# Minibinder variants against human Cyclin-T2

Target, the cyclin N-terminal domain of human Cyclin-T2: FFTREQLENTPSRRCGVEADKELSCRQQAANLIQEMGQRLNVSQLTINTAIVYMHRFYMHHSFTKFNKNIISSTALFLAAKVEEQARKLEHVIKVAHACLHPLEPLLDTKCDAYLQQTQELVILETIMLQTLGFEI

Starting minibinder: SVKDDLEELLRRVKELLAAARREVAANGGRLSPATIRRFEREVERMAAEFKRLKRAVAELERRGDTRNMPEKESLQIDIVLAIYMIRRTLRRAQ

All structures and binding outcomes described here were predicted by computation, not measured in the laboratory.

## 1. F50Y and R87Y

In the F50Y/R87Y variant, the binder's predicted hold on the target was far weaker than the starting design's. Binder F50, on helix 2, had rested against target I136, while R87, on helix 3, had only grazed target E135 and I136. The variant could not be placed reliably, so neither mutation could be singled out. The starting design remained the incumbent.

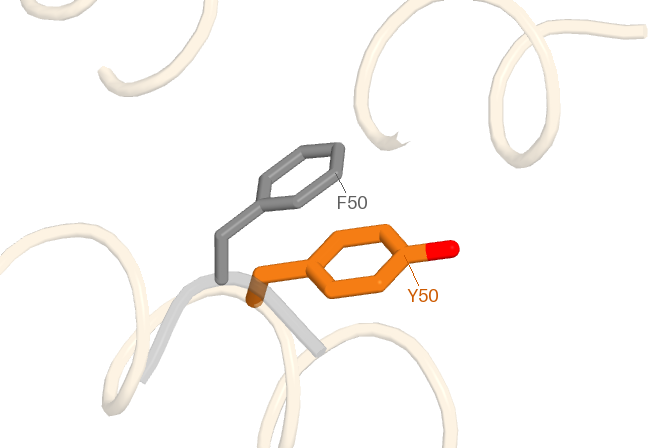
F50Y, with the old binder overlaid on the new pose; old side chains are gray, new ones orange and target residues blue, though none is near enough to draw here. Dashes in these pictures mark polar contacts in a single prediction; the text goes by what most predictions agree on, which may be fewer bonds.

## 2. L81D

The L81D variant was predicted to be a far weaker binder than the incumbent and was dropped. Binder L81, on helix 3, had nestled among target L78, K81, L129 and F134. No dependable bound structure emerged with aspartate, probably because a short, charged side chain suited this largely hydrophobic patch poorly.

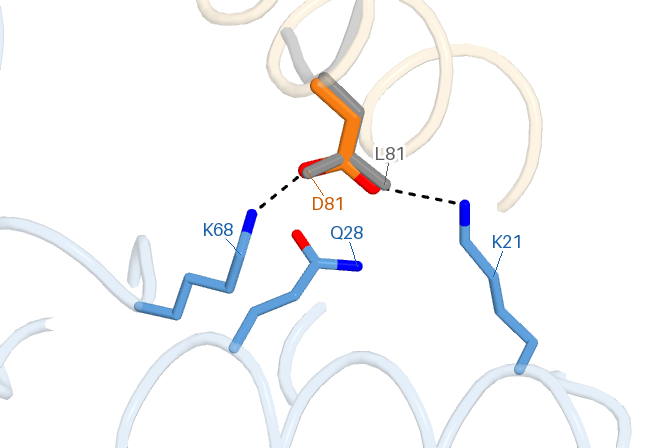
L81D, with the old binder overlaid on the new pose, beside target K21, Q28 and K68.

## 3. L17K

The L17K variant was predicted to bind the target better and became the incumbent. Binder L17, on helix 1, had made no lasting contact, whereas lysine formed a salt bridge with E84 in a target loop. The added charge pair likely explained the gain.

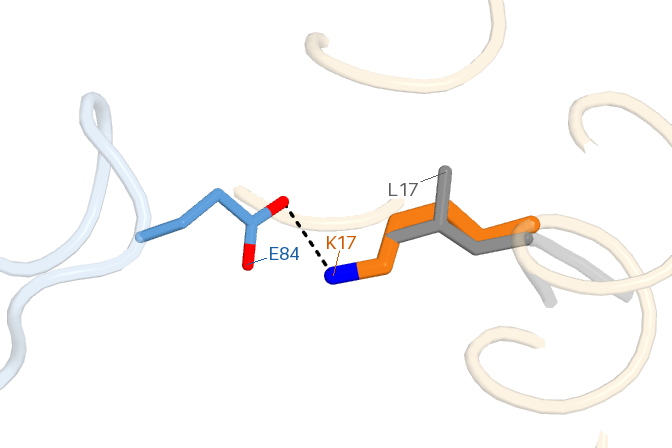
L17K beside target E84.

## 4. K51F

With K51F, the binder's computed hold was weaker, and lysine was kept. Both side chains lay against target I136 from helix 2. Binder R87 gained a hydrogen bond to that residue's backbone, but binder V80 and L81 lost contact with target L129. The ring may have shifted the binder at the expense of its central packing.

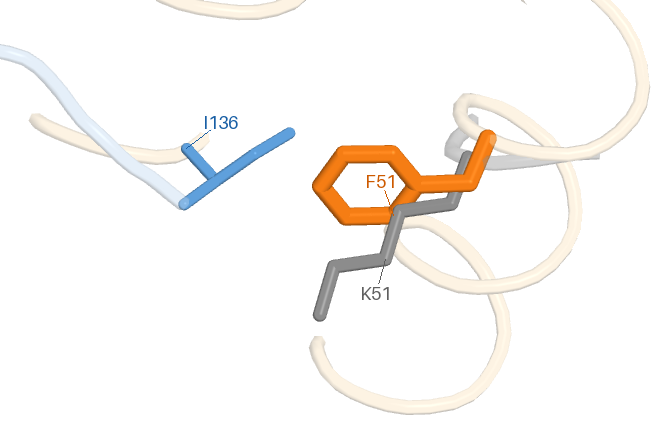
K51F beside target I136.

## 5. I77M

The I77M variant was modelled as a far weaker binder than the incumbent and was discarded. Binder I77, on helix 3, had packed against target E125 and L129. Methionine is also hydrophobic, though longer and unbranched, so shape may have mattered, but its placement was too uncertain for contacts to explain the loss.

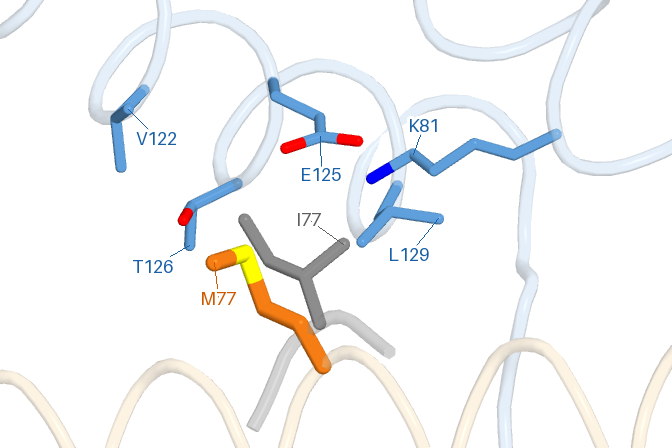
I77M among target K81, V122, E125, T126 and L129.

## 6. K17Y and Y84F

The K17Y/Y84F variant was predicted to bind worse and was set aside. Binder Y17 replaced the salt bridge to target E84 with a hydrogen bond and packing, while binder F84, on helix 3, still met target F134. Binder E73 gained a hydrogen bond to target T126, and binder V80 left target L129. Losing the charge pair was a plausible cause, though neither mutation was tried alone.

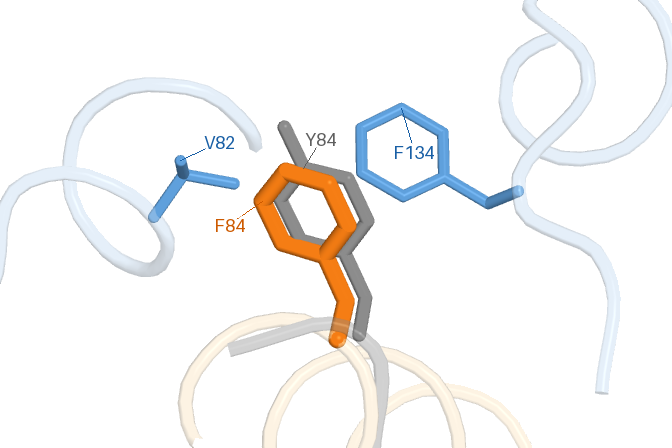
Y84F beside target V82 and F134.

## 7. P70L

In the P70L variant, the binder's predicted hold was stronger, making it the new incumbent. Binder P70, early in helix 3, had only brushed target V122. Leucine packed against both target Q119 and V122, and binder E73 gained a hydrogen bond to target T126. The larger side chain probably helped by extending the interface along this target helix.

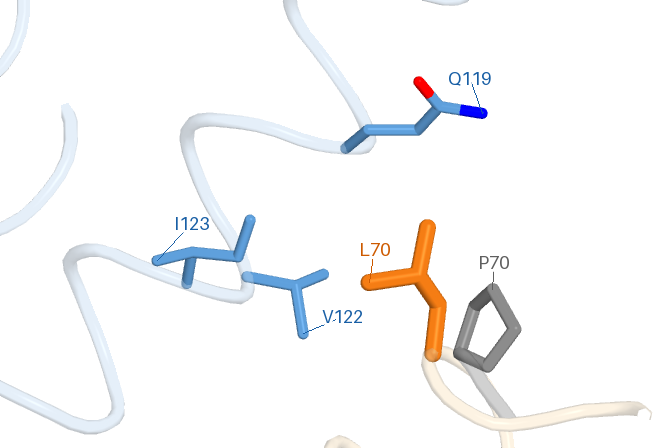
P70L beside target Q119, V122 and I123.

## 8. I77Q

The I77Q variant was computed to be a weaker binder than the incumbent and was not kept. Binder I77 had lain against target E125, T126 and L129. Glutamine retained much of that packing and hydrogen-bonded to target T126 and the V122 backbone. However, binder V80 and L81 both lost target L129, which apparently outweighed the gains here and elsewhere.

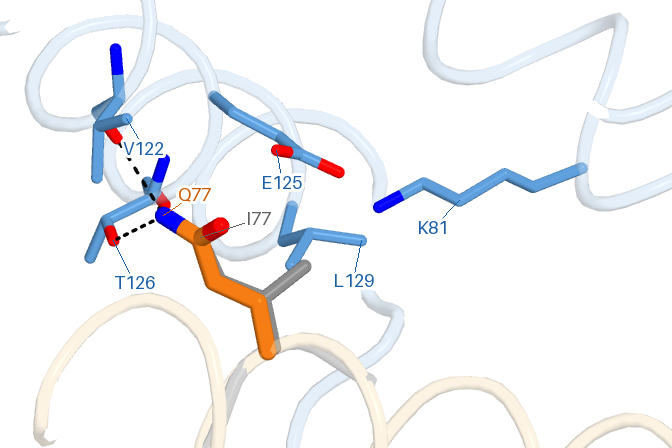
I77Q among target K81, V122, E125, T126 and L129.

## 9. I77D and I83L

The I77D/I83L variant was predicted to bind far worse and was dropped. Binder D77 hydrogen-bonded to target T126, but it and binder D78 sat close to the negative charge of target E125. Binder V80 and L81 again lost target L129. On helix 3, L83 preserved isoleucine's contact with target I136, so repulsion from aspartate seemed the likelier cause, although it was not isolated.

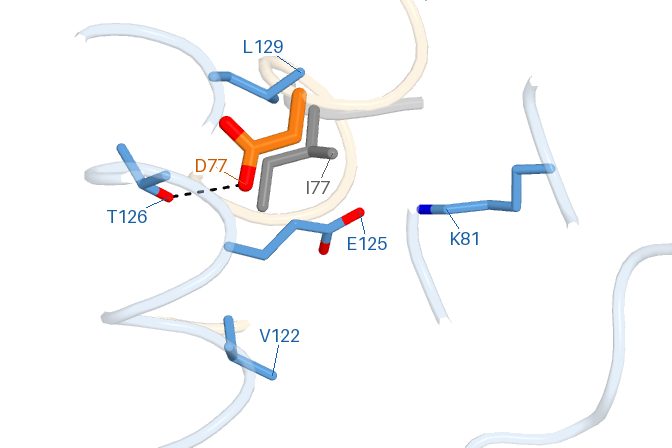
I77D among target K81, V122, E125, T126 and L129.

## 10. L81E

With L81E, the binder's modelled hold was far weaker, and leucine stayed. Glutamate still touched target L78 and formed a salt bridge with target K81, but it gave up target L129 and F134 and approached target E125. The salt bridge apparently could not repay the lost hydrophobic packing and the nearby like charge.

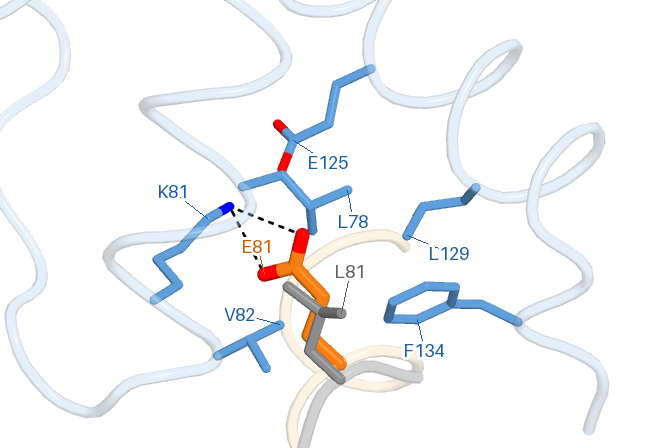
L81E among target L78, K81, V82, E125, L129 and F134.

## 11. R21H and M85I

The R21H/M85I variant was predicted to be a stronger binder than the incumbent and replaced it. On binder helix 1, H21 made a hydrogen bond to target E84 where arginine had made a salt bridge. On helix 3, I85 lay against target V82 and E84, as methionine had. These contacts did not explain the gain or show which mutation supplied it.

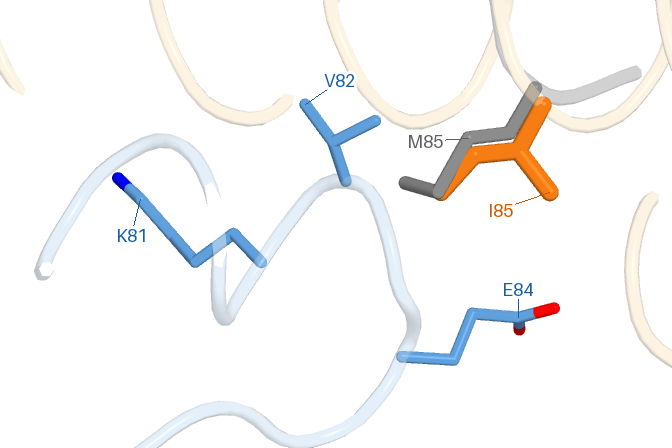
M85I beside target K81, V82 and E84.

## 12. L70I

The L70I variant was expected to bind about as well as the incumbent, so leucine was retained. Isoleucine kept the contacts with target Q119 and V122 and also reached I123. Either aliphatic side chain seemed sufficient to cover this patch.

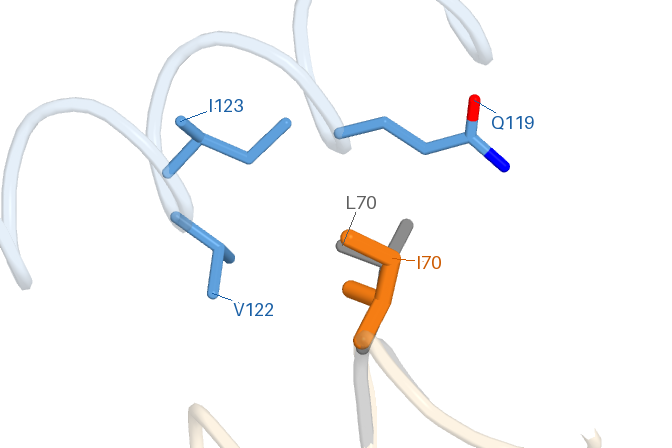
L70I beside target Q119, V122 and I123.

## 13. E7R and E61R

In the E7R/E61R variant, the binder's computed hold was essentially unchanged, and neither mutation was kept. These positions, on helices 1 and 2, made no stable target contact before or after. Elsewhere, binder K54 formed a salt bridge with target E135, and binder R87 bonded to the target I136 backbone. Lost packing on that isoleucine and a lost hydrogen bond to target T126 may have offset those gains.

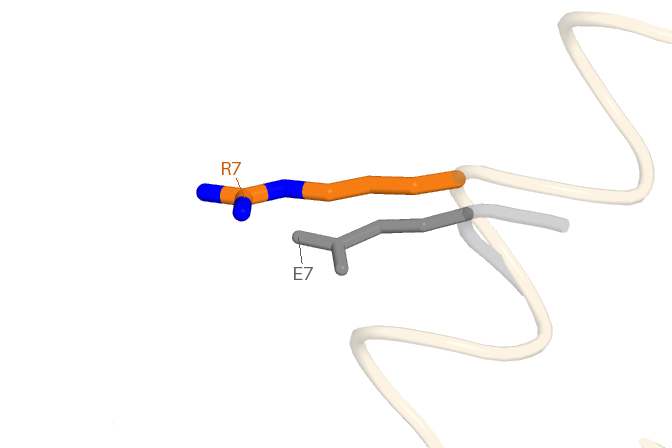
E7R, with no target residue near enough to draw.

## 14. S74Y

The S74Y variant was predicted to be a weaker binder than the incumbent and was discarded. Binder S74, on helix 3, had scarcely reached target V122. Tyrosine pressed against target L89 and V122, but binder L81 lost target L129. The bulky ring may have kept the helix from seating closely.

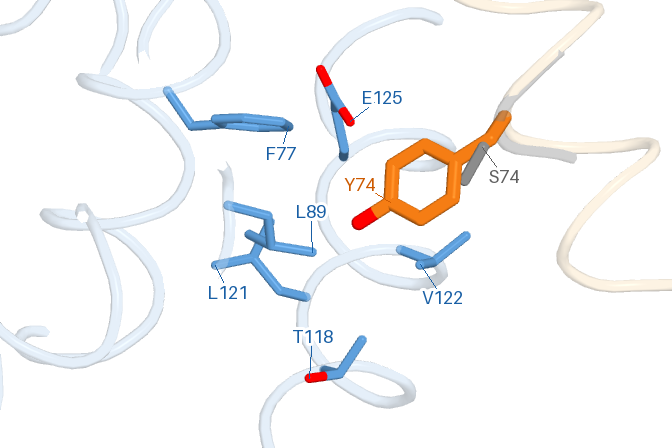
S74Y among target F77, L89, T118, L121, V122 and E125.

## 15. I77A

The I77A variant was predicted to bind slightly worse, and isoleucine stayed. Alanine touched target E125 but no longer reached T126 or L129. Binder V80 also lost target L129, and binder D78 came near the like charge of target E125. The modest cost suggested that trimming this side chain was tolerated better than substituting methionine or glutamine.

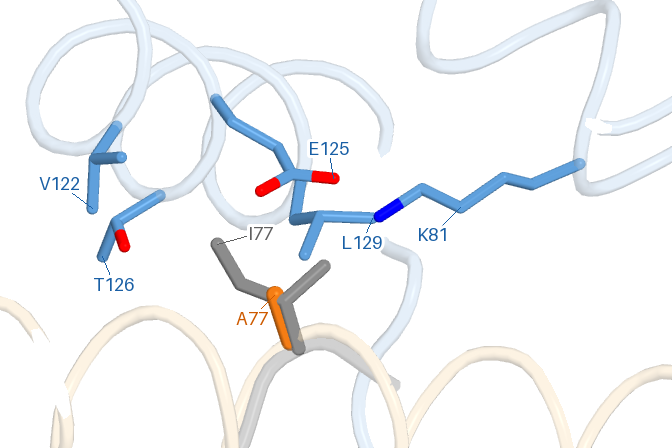
I77A among target K81, V122, E125, T126 and L129.

## 16. I85E

With I85E, the binder's predicted hold was far weaker, and the mutation was dropped. Binder I85 had covered target V82 and E84, whereas glutamate lost that packing and put a negative charge beside target E84. Hydrogen bonds from binder H21 to target E84 and from binder R88 to the target V82 backbone also vanished. Repulsion probably unsettled this end of the interface.

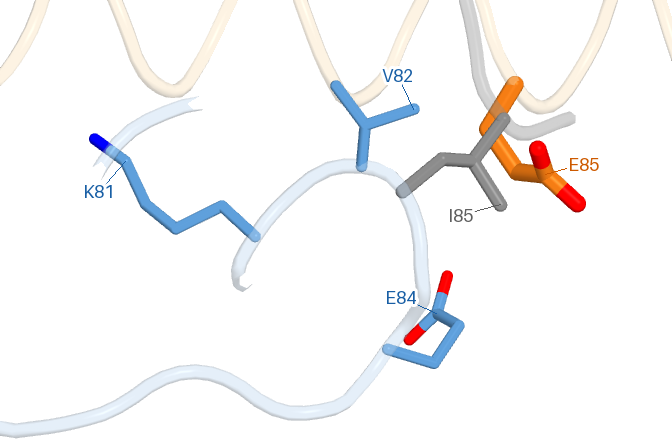
I85E beside target K81, V82 and E84.

## 17. I77R and V80K

The I77R/V80K variant was about level with the incumbent in predicted binding and was not adopted. On binder helix 3, I77 had contacted target E125, T126 and L129, and binder V80 had contacted target L129, F134 and I136. The binder now docked differently, with its R77 against target T49 and V52, hydrogen-bonding to the threonine, and its K80 in a salt bridge with target E83. The tie therefore did not show that the original site accepted these charges.

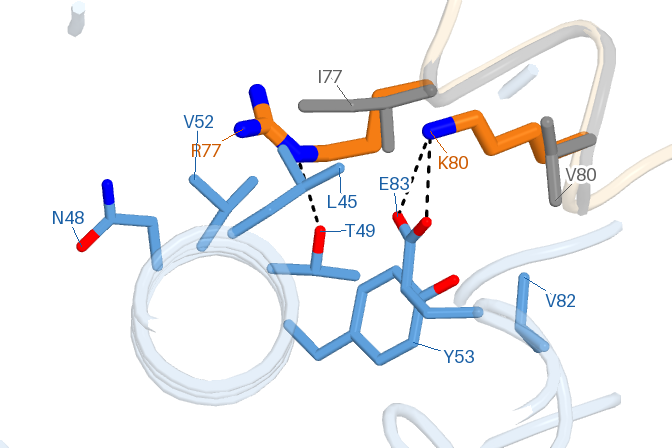
I77R and V80K, with the old binder overlaid on the new pose, near target residues including T49, V52 and E83.

## 18. D78V and L81R

The D78V/L81R variant was computed to bind far worse and was set aside. The mutations removed both binder D78's salt bridge to target K81 and the leucine seated among target L78, K81, L129 and F134. No trustworthy complex resulted. Another charge at binder position 81 was a likely cause, but its effect could not be separated from that of D78V.

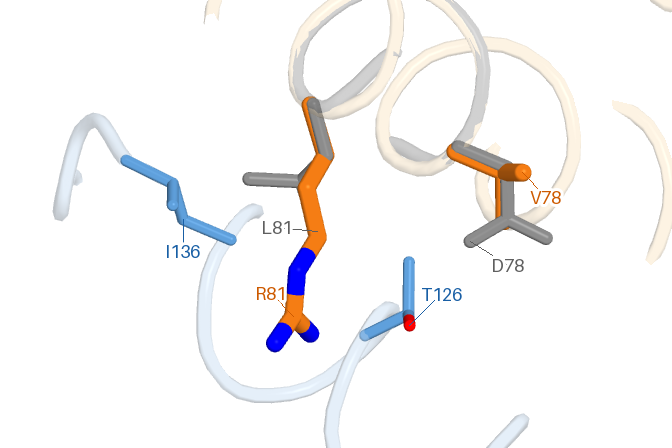
L81R and D78V, with the old binder overlaid on the new pose, near target T126 and I136.

## 19. I85M

In the I85M variant, the binder's predicted hold was slightly weaker, and the incumbent stood. The restored methionine still met target V82 and E84. Binder R87 gained hydrogen bonds to the backbone of target E135 and I136, but binder H21 lost its bond to target E84. This reversion suggested a small benefit from isoleucine itself when H21 was present, perhaps through helping to position that bond.

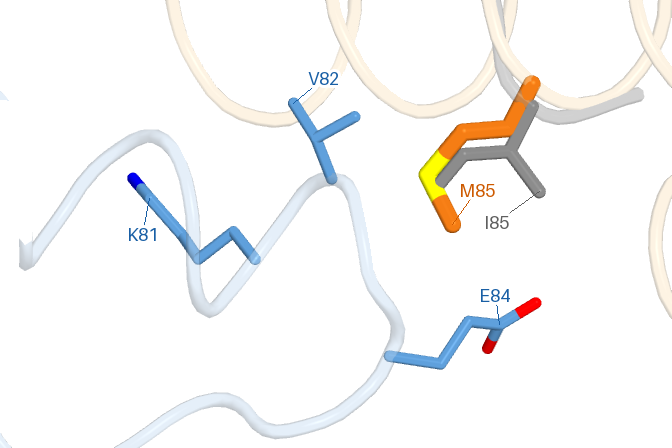
I85M beside target K81, V82 and E84.

## Final design

The best design carried L17K, R21H, P70L and M85I. It was predicted to bind far better than the starting design, with a confidently modelled interface.

Final sequence: SVKDDLEELLRRVKELKAAAHREVAANGGRLSPATIRRFEREVERMAAEFKRLKRAVAELERRGDTRNMLEKESLQIDIVLAIYIIRRTLRRAQ

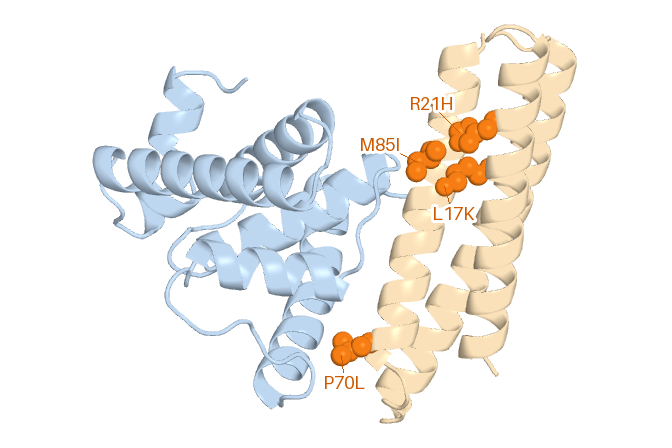
The final complex, with the target pale blue, the binder pale orange and side chains that differ from the start as orange spheres.

## What the target wanted from a binder

The predictions favored a hydrophobic face on binder helix 3, centered on L81 against target L78, K81, L129 and F134, and on binder I77 against target E125, T126 and L129. Binder F50, K51, V80, I83 and Y84 together covered target F134 and I136. At the ends of this face, leucine or isoleucine suited binder position 70, and isoleucine was slightly preferred to methionine at 85.

Around that core, the favored design used polar partners: binder K17 and H21 for target E84, binder D78 for target K81, binder E73 for target T126, and binder R88 for the target V82 backbone.

The predictions disfavored acidic side chains at binder positions 81 and 85, and probably 77, all near target E125 or E84. They also disfavored methionine or glutamine at 77 and the aromatic rings tried at 51 and 74. New contacts repeatedly failed to improve predicted binding when packing on target L129 was lost.